The target was a globin from the limpet Patella. Its binding site was a mostly helical surface where hydrophobic side chains lay among charged ones.

Target sequence: MTTICNMGCGSSQNGTTGSETMLTKQDEELIRTSWAEFKNGDVVMDGLHMYYRFFETNPEAKEFFGFAKEGEVNAENNKFRAHVKNVFDIVGGAVDGMDNITEVKEICYDLGVRHKAYGVPSKYFKVVGNSLIYALDRKLHLDSNTKKAWVRLYSIIESEAKRGMAAA

Starting minibinder, 88 residues: MSLAEVYEEYIESLKRKLKNGRLSSKLLRLYYYAVADQLDELANASEDKISEEEKEKLLKELKELKKVVDRRYERFLRRRRRRRRRRR

Folding the sequences together gives this model.
């Protein structure tokens, strides 16, 4: 089995160069508002584009996902849809938990420890986060401030996950 | 740390948080989804990462943990729905 869940991993490739590791109240509001808008649509169908983007840019990563090894990665693949649903449910949980970021960080650290034990390369945390933001932006056409807010959230997640990997 | 040890520590840590009542409702929602994900991950872990014997043991423990998390999250949802109805 090589199915690995990539919960809420992010990268600060766009707009943030490591100068901020915390979310402002404005960041939190922009994230909550855009997330609420995303949920008004078909979250699973819109969310599939996260993985279309991810595998387009990193086709070798398919070996880490059971749904990608046993069938085509498309909307008709029940395991793929189930995986996407789970990922986006976890994203929603992280959004709900933003005002207690210390506890969210602990979950991200533990995620990193597990990825190390599964042998998943750390570089995929960045790619997954970029792909998540791509999917949100594709649907919502995020303004610059909202996109930066999501990037900041994922930079926190990525930093903690990598810290967990290094400690393992 | 082996995969088995990683899951053992995860289970023990979450048990402590649940016992001590230290999960906010917002983090409880996160764990509600995360534990389901951990179950799926572990169920599909290959033999070269974890023995079948250890996997079965940890799956049983994680399933029991999921029941506790599910029950507490569902209680939260019922309280939230009652408060919304009273405000109408």
């Amino acid at each position: 089995m090589t199915t690995i869940c990539n919960m809420g991993c992010g990268s600060s490739q766009n707009g943030t160069t490591g100068s901020e590791t915390m979310l402002t109240k404005q960041d939190e509001e922009l994230i909550r508002t855009s997330w609420a808008e995303f949920k008004n649509g078909d979250v699973v169908m819109d969310g599939l584009h996260m993985y279309y983007r991810f595998f387009e840019t990193n086709p070798e990563a398919k070996e880490f996902f059971g749904f990608a090894k046993e069938g085509e990665v498309n909307a008709e693949n029940n395991k793929f849809r189930a995986h996407v649903k789970n990922v986006f449910d976890i994203v929603g949980g992280a959004v709900d938990g933003m005002d207690n970021i210390t506890e969210v960080k602990e979950i991200c650290y533990d995620l990193g420890v597990r990825h190390k034990a599964y042998g998943v390369p750390s570089k995929y945390f960045k790619v997954v986060g970029n792909s998540l933001i791509y999917a949100l932006d594709r649907k919502l056409h995020l303004d610059s401030n909202t996109k930066k807010a999501w990037v900041r959230l994922y930079s926190i997640i990525e930093s903690e996950a990598k810290r967990g990997m290094a400690a393992a | 740390m082996s995969l088995a040890e990683v899951y053992e520590e995860y289970i023990e840590s979450l048990k402590r948080k649940l016992k001590n009542g230290r999960l906010s409702s917002k983090l409880l929602r996160l764990y509600y989804y995360a534990v389901a994900d951990q179950l799926d991950e572990l169920a599909n872990a290959s033999e070269d990462k974890i023995s079948e014997e250890e996997k079965e043991k940890l799956l049983k423990e994680l399933k029991e943990l999921k029941k506790v998390v599910d029950r507490r999250y569902e209680r939260f949802l019922r309280r939230r729905r009652r408060r919304r109805r009273r405000r109408r």

All structures here were computed, and each substitution's effect was inferred from those predictions rather than measured. At the start, the binder's first helix lay against target Val113, Arg114 and Tyr118, while its second crossed target Ile90 and Ile107.

The first round changed Ala34 to Val, and predicted binding rose. In the second helix, alanine had only grazed target Met7 and Ile90, whereas valine packed against Ile90, probably filling a small hydrophobic gap. This variant became the incumbent, the design on which the next substitutions were made.

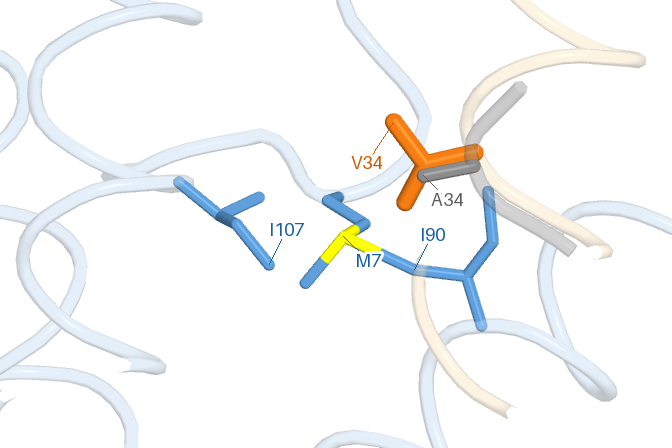
Ala34 to Val, with the old side chain gray, the new one orange, and target Met7, Ile90 and Ile107 blue. Only one of the repeated predictions is pictured each time, with dashes for its possible hydrogen bonds; the discussion ignores those that don't recur across predictions.

With Tyr7 to Phe and Arg29 to Val, the complex was predicted to form far less readily. Position 7, in the first helix, lost its hydrogen bond and packing with target Tyr118. Position 29, in the second, traded a salt bridge to target Asp96 and a hydrogen bond to the Gly92 backbone for contact with Gly93. Either loss could have been responsible.

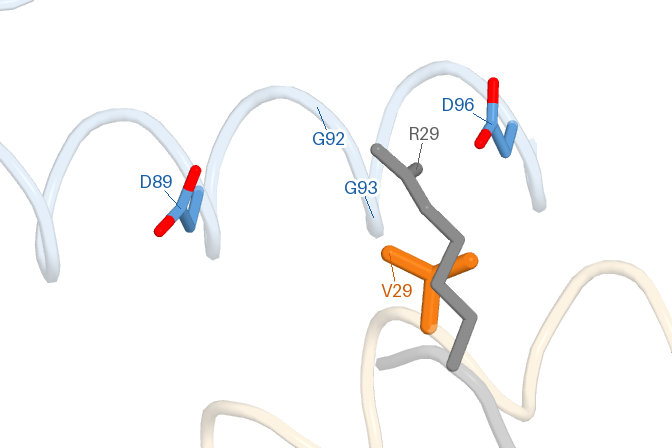
Arg29 to Val, near target Asp89, Gly92, Gly93 and Asp96.

The modelled interaction benefited from Asp37 to Tyr and Glu41 to Trp, both in the second helix. The pose shifted, and Tyr37 lay against target Val87, Ile90 and Leu111, hydrogen bonding to His115. Trp41 gave up glutamate's salt bridge to target Arg114 but reached Phe65, His115 and Val120. Large rings seemed to suit this hydrophobic stretch, and both were carried forward.

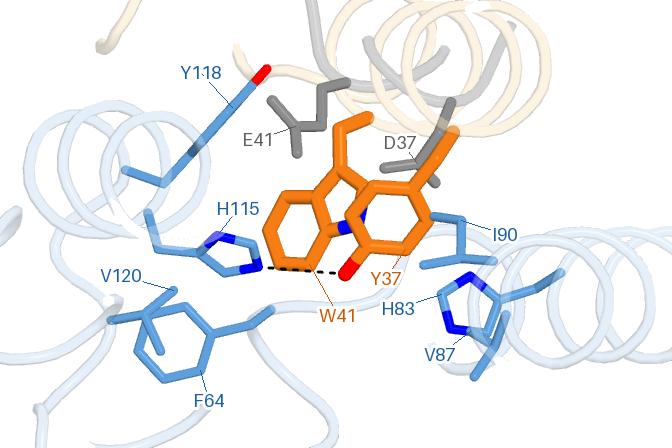
Asp37 to Tyr and Glu41 to Trp, among target residues including Val87, Ile90, His115, Tyr118 and Val120.

Given Leu30 to Val, predicted binding dropped sharply. From the second helix, leucine had spanned target Ile90, Gly93 and Ile107, while valine reached only Ile107. Hydrophobicity was apparently insufficient without length.

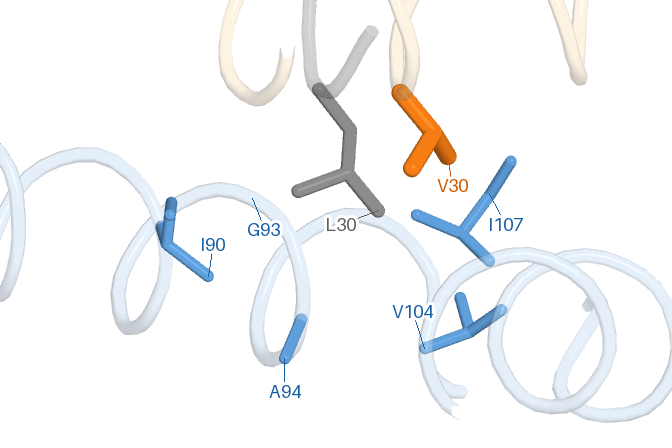
Leu30 to Val, facing target Ile90, Gly93 and Ile107.

Upon Tyr37 to Phe and Asp40 to Ser, the modelled complex formed much less readily. Phe37 lacked the hydrogen bond to target His115 and left Val87 and Leu111 for His83 and Asn86. Binder Asp40 had made only glancing contact, so the missing hydroxyl was the likelier cause, though it was not tested alone.

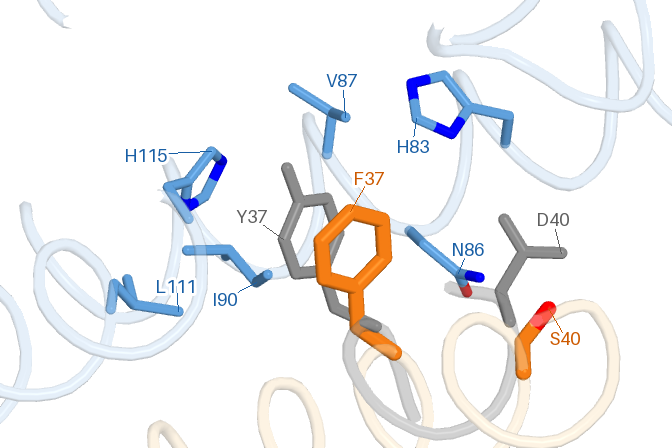
Tyr37 to Phe and Asp40 to Ser, with target His83, Asn86, Val87, Ile90, Leu111 and His115.

The computed interaction was essentially unaffected by Tyr10 to Phe with Tyr31 to Gln, and the incumbent stayed. Phe10, in the first helix, still leaned on target Arg114, and Gln31, in the second, on Ile107. Target Glu103 lost its hydrogen bond to binder position 31 and its salt bridge to binder Lys17, at no evident net cost.

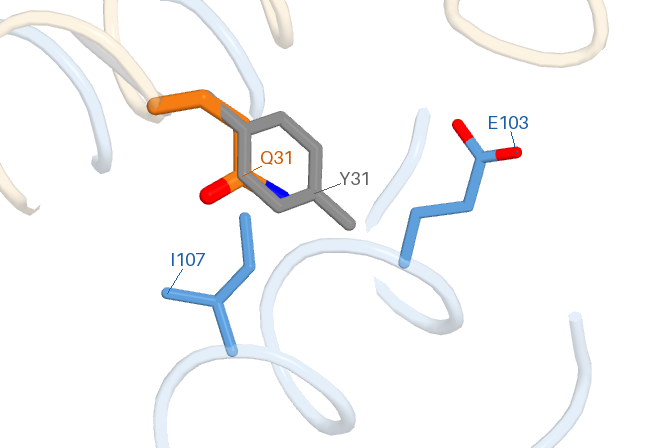
Tyr31 to Gln, beside target Glu103 and Ile107.

Predicted binding also stayed level with Lys26 to Trp and Tyr33 to His, and neither was kept. Early in the second helix, Trp26 exchanged a salt bridge with target Asp99 for packing against Gly97, Asn100, Glu103 and Val104, and removed a positive charge near target Arg32. His33 held target Asp89 but lost Ile90. Gains and losses may have cancelled.

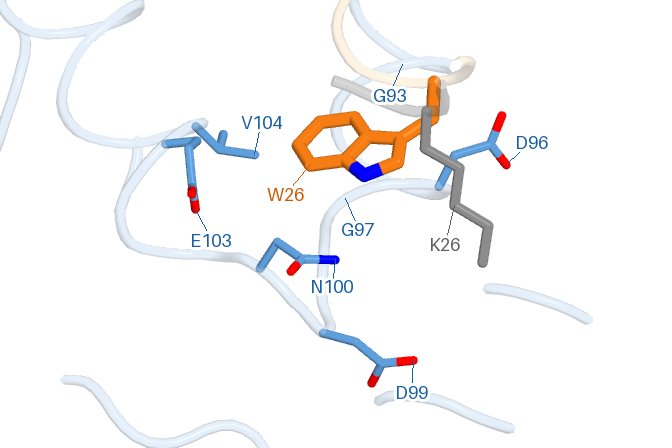
Lys26 to Trp, with target Asp96, Gly97, Asp99, Asn100, Glu103 and Val104.

After Leu42 to Lys and Arg80 to Gln, the complex was expected to form less readily. Position 42, late in the second helix, lost its backbone hydrogen bond to target Tyr118, and binder Leu3 came away from target Ala117 and Tyr118. Position 80, in the third helix, had no lasting target contact in either form, which made Lys42 the stronger suspect.

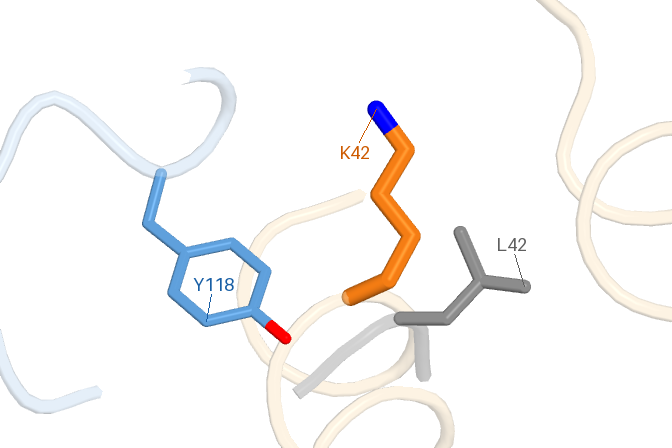
Leu42 to Lys, next to target Tyr118.

The predicted interaction suffered badly with Lys17 to Ser and Tyr33 to Arg. From the first helix, Lys17 had formed salt bridges with target Glu103 and Glu106, and serine reached neither. Arg33 paired with target Asp89, but lost Ile90 and sat close to the like-charged Lys85. Both substitutions may have contributed.

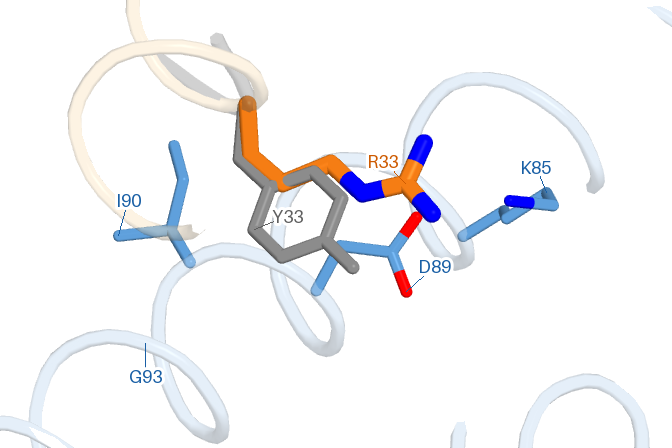
Tyr33 to Arg, near target Lys85, Asp89 and Ile90.

The next round paired Lys17 to Leu with Leu27 to Gln, and computed binding dropped. Both salt bridges at position 17 disappeared again. Gln27, in the second helix, gained a hydrogen bond to target Glu103 but left Asn100, and binder Leu30 slipped off target Ile90. The new bond apparently could not compensate.

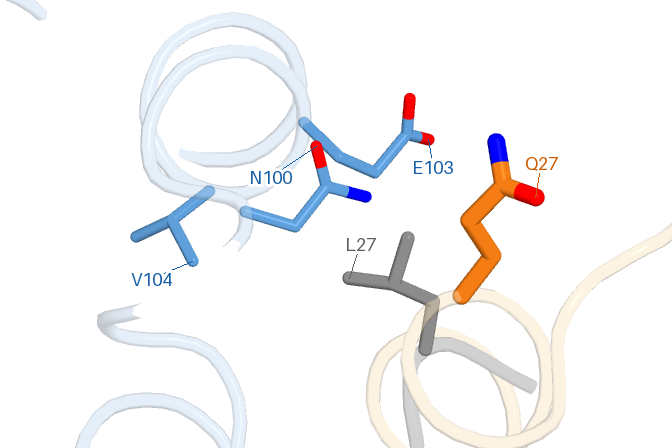
Leu27 to Gln, with target Asn100, Glu103 and Val104.

With Lys17 to Gln and Lys49 to Met, the modelled complex formed far less readily. Met49, in a loop, settled against target Tyr118, but binder Trp41 and Leu42 lost their backbone hydrogen bonds to that residue. Gln17 no longer engaged the target's glutamates. Every variant lacking Lys17 had fared worse, suggesting that its charge mattered, although each carried a second substitution.

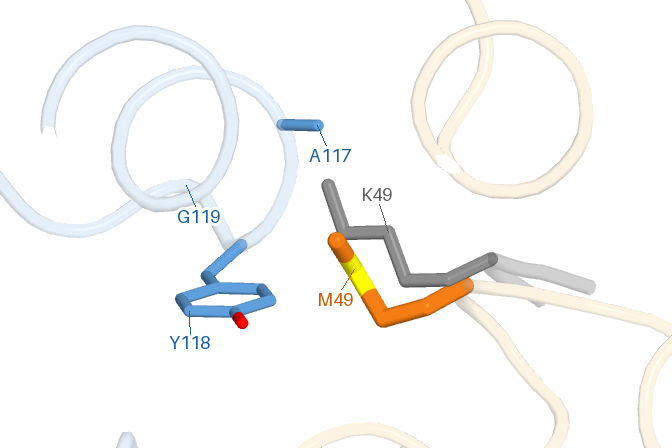
Lys49 to Met, beside target Ala117, Tyr118 and Gly119.

The predicted interaction benefited from Ser24 to Thr and Gln38 to Asp. Loop position 24 had no stable target contact before or after. In the second helix, Asp38 turned a hydrogen bond with target Arg114 into a salt bridge, a plausible but unisolated source of the gain. Binder Trp41 lost its backbone hydrogen bond to target Tyr118 along the way. Both substitutions entered the incumbent.

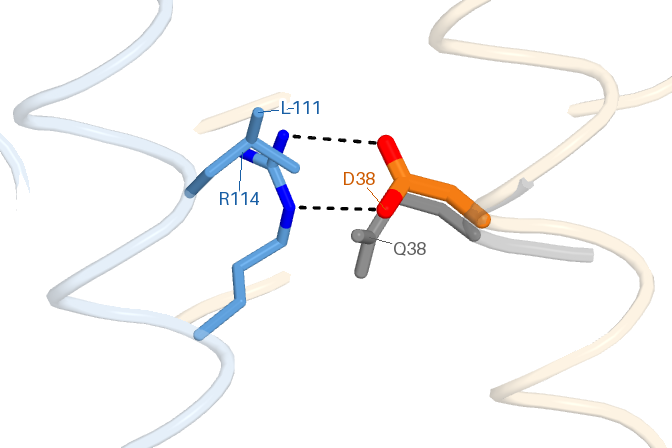
Gln38 to Asp, with target Leu111 and Arg114.

Given Leu27 to Tyr and Tyr33 to Leu, predicted binding fell. Tyr27 hydrogen bonded to the backbone of target Asn100, and Leu33 retained contact with target Asp89 and Ile90. However, binder Lys17 lost target Glu103 and binder Leu30 lost target Ile90, perhaps because the bulkier residue at 27 disturbed the helix's seating.

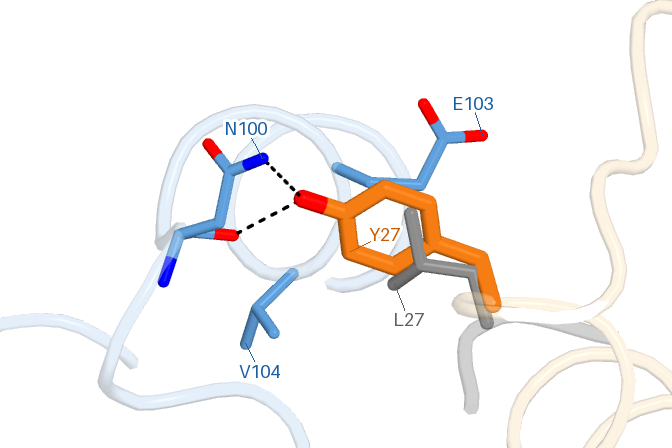
Leu27 to Tyr, near target Asn100, Glu103 and Val104.

Upon Tyr10 to Phe alone, the complex was predicted to form about as readily, and the incumbent stood. Either ring rested on target Arg114, so this hydroxyl appeared dispensable.

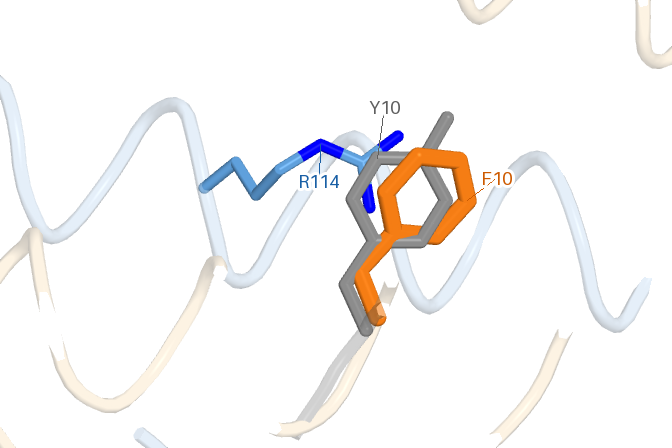
Tyr10 to Phe, against target Arg114.

The modelled interaction suffered with Leu23 to Gly and Leu27 to Tyr. Glycine removed a faint contact with target Glu103 and may have loosened the binder's loop. Tyr27 reached target Gly97 and Asn100, but farther along the helix Trp41 lost target His115 and Leu42 its bond to target Tyr118. Once more, Tyr27 came with local gains and losses elsewhere.

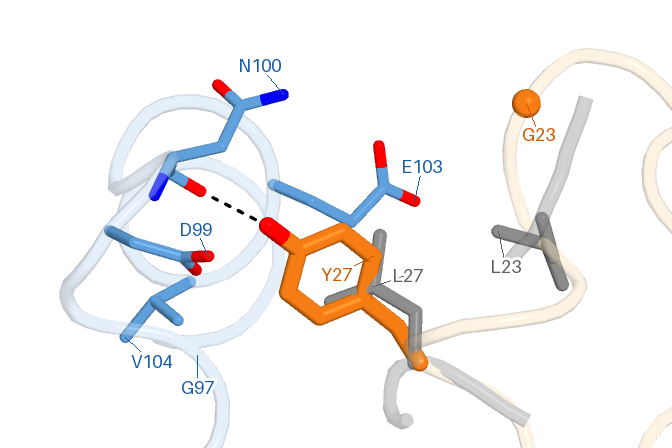
Leu23 to Gly and Leu27 to Tyr, with target Gly97, Asp99, Asn100, Glu103 and Val104.

With Tyr33 to Leu alone, predicted binding stayed level, and tyrosine was retained. Leucine covered the same target residues, Asp89 and Ile90. This pointed to Tyr27 as the liability when the two had been combined.

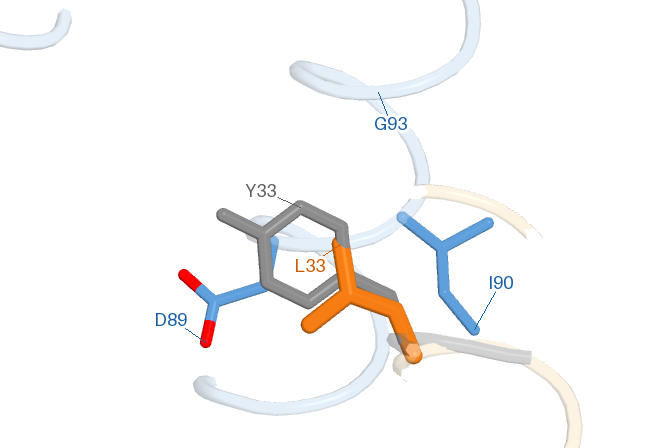
Tyr33 to Leu, facing target Asp89, Ile90 and Gly93.

The best design, predicted to bind far better than the start, carried Ser24 to Thr, Ala34 to Val, Asp37 to Tyr, Gln38 to Asp and Glu41 to Trp.

Final sequence: MSLAEVYEEYIESLKRKLKNGRLTSKLLRLYYYVVAYDLDWLANASEDKISEEEKEKLLKELKELKKVVDRRYERFLRRRRRRRRRRR

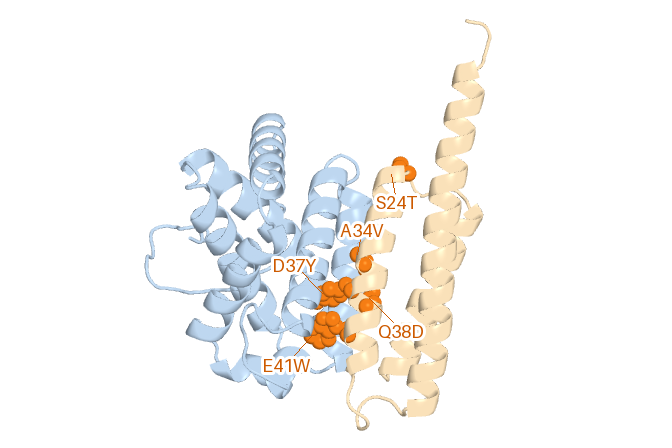
The final complex, with the target pale blue, the binder pale orange, and side chains that differ from the start as orange spheres.

The predictions favored a second helix with a closely fitted hydrophobic face: a long aliphatic side chain at 30 and valine at 34 over target Ile90 and Ile107, tyrosine at 37 bonding to target His115, and tryptophan at 41 against target Phe65 and Tyr118. Around it, they favored complementary charges, with binder Lys17 facing target Glu103 and Glu106, and binder Asp38 facing target Arg114. Binder position 10 tolerated phenylalanine, and 33 tolerated leucine.

The clearest thing to avoid was shortening binder Leu30. On the less certain evidence of paired substitutions, the predictions also disfavored removing the hydroxyls of the binder's Tyr7 or Tyr37, neutralizing its Lys17 or Arg29, placing tyrosine or glutamine at 27, and adding positive charge at 33 or 42.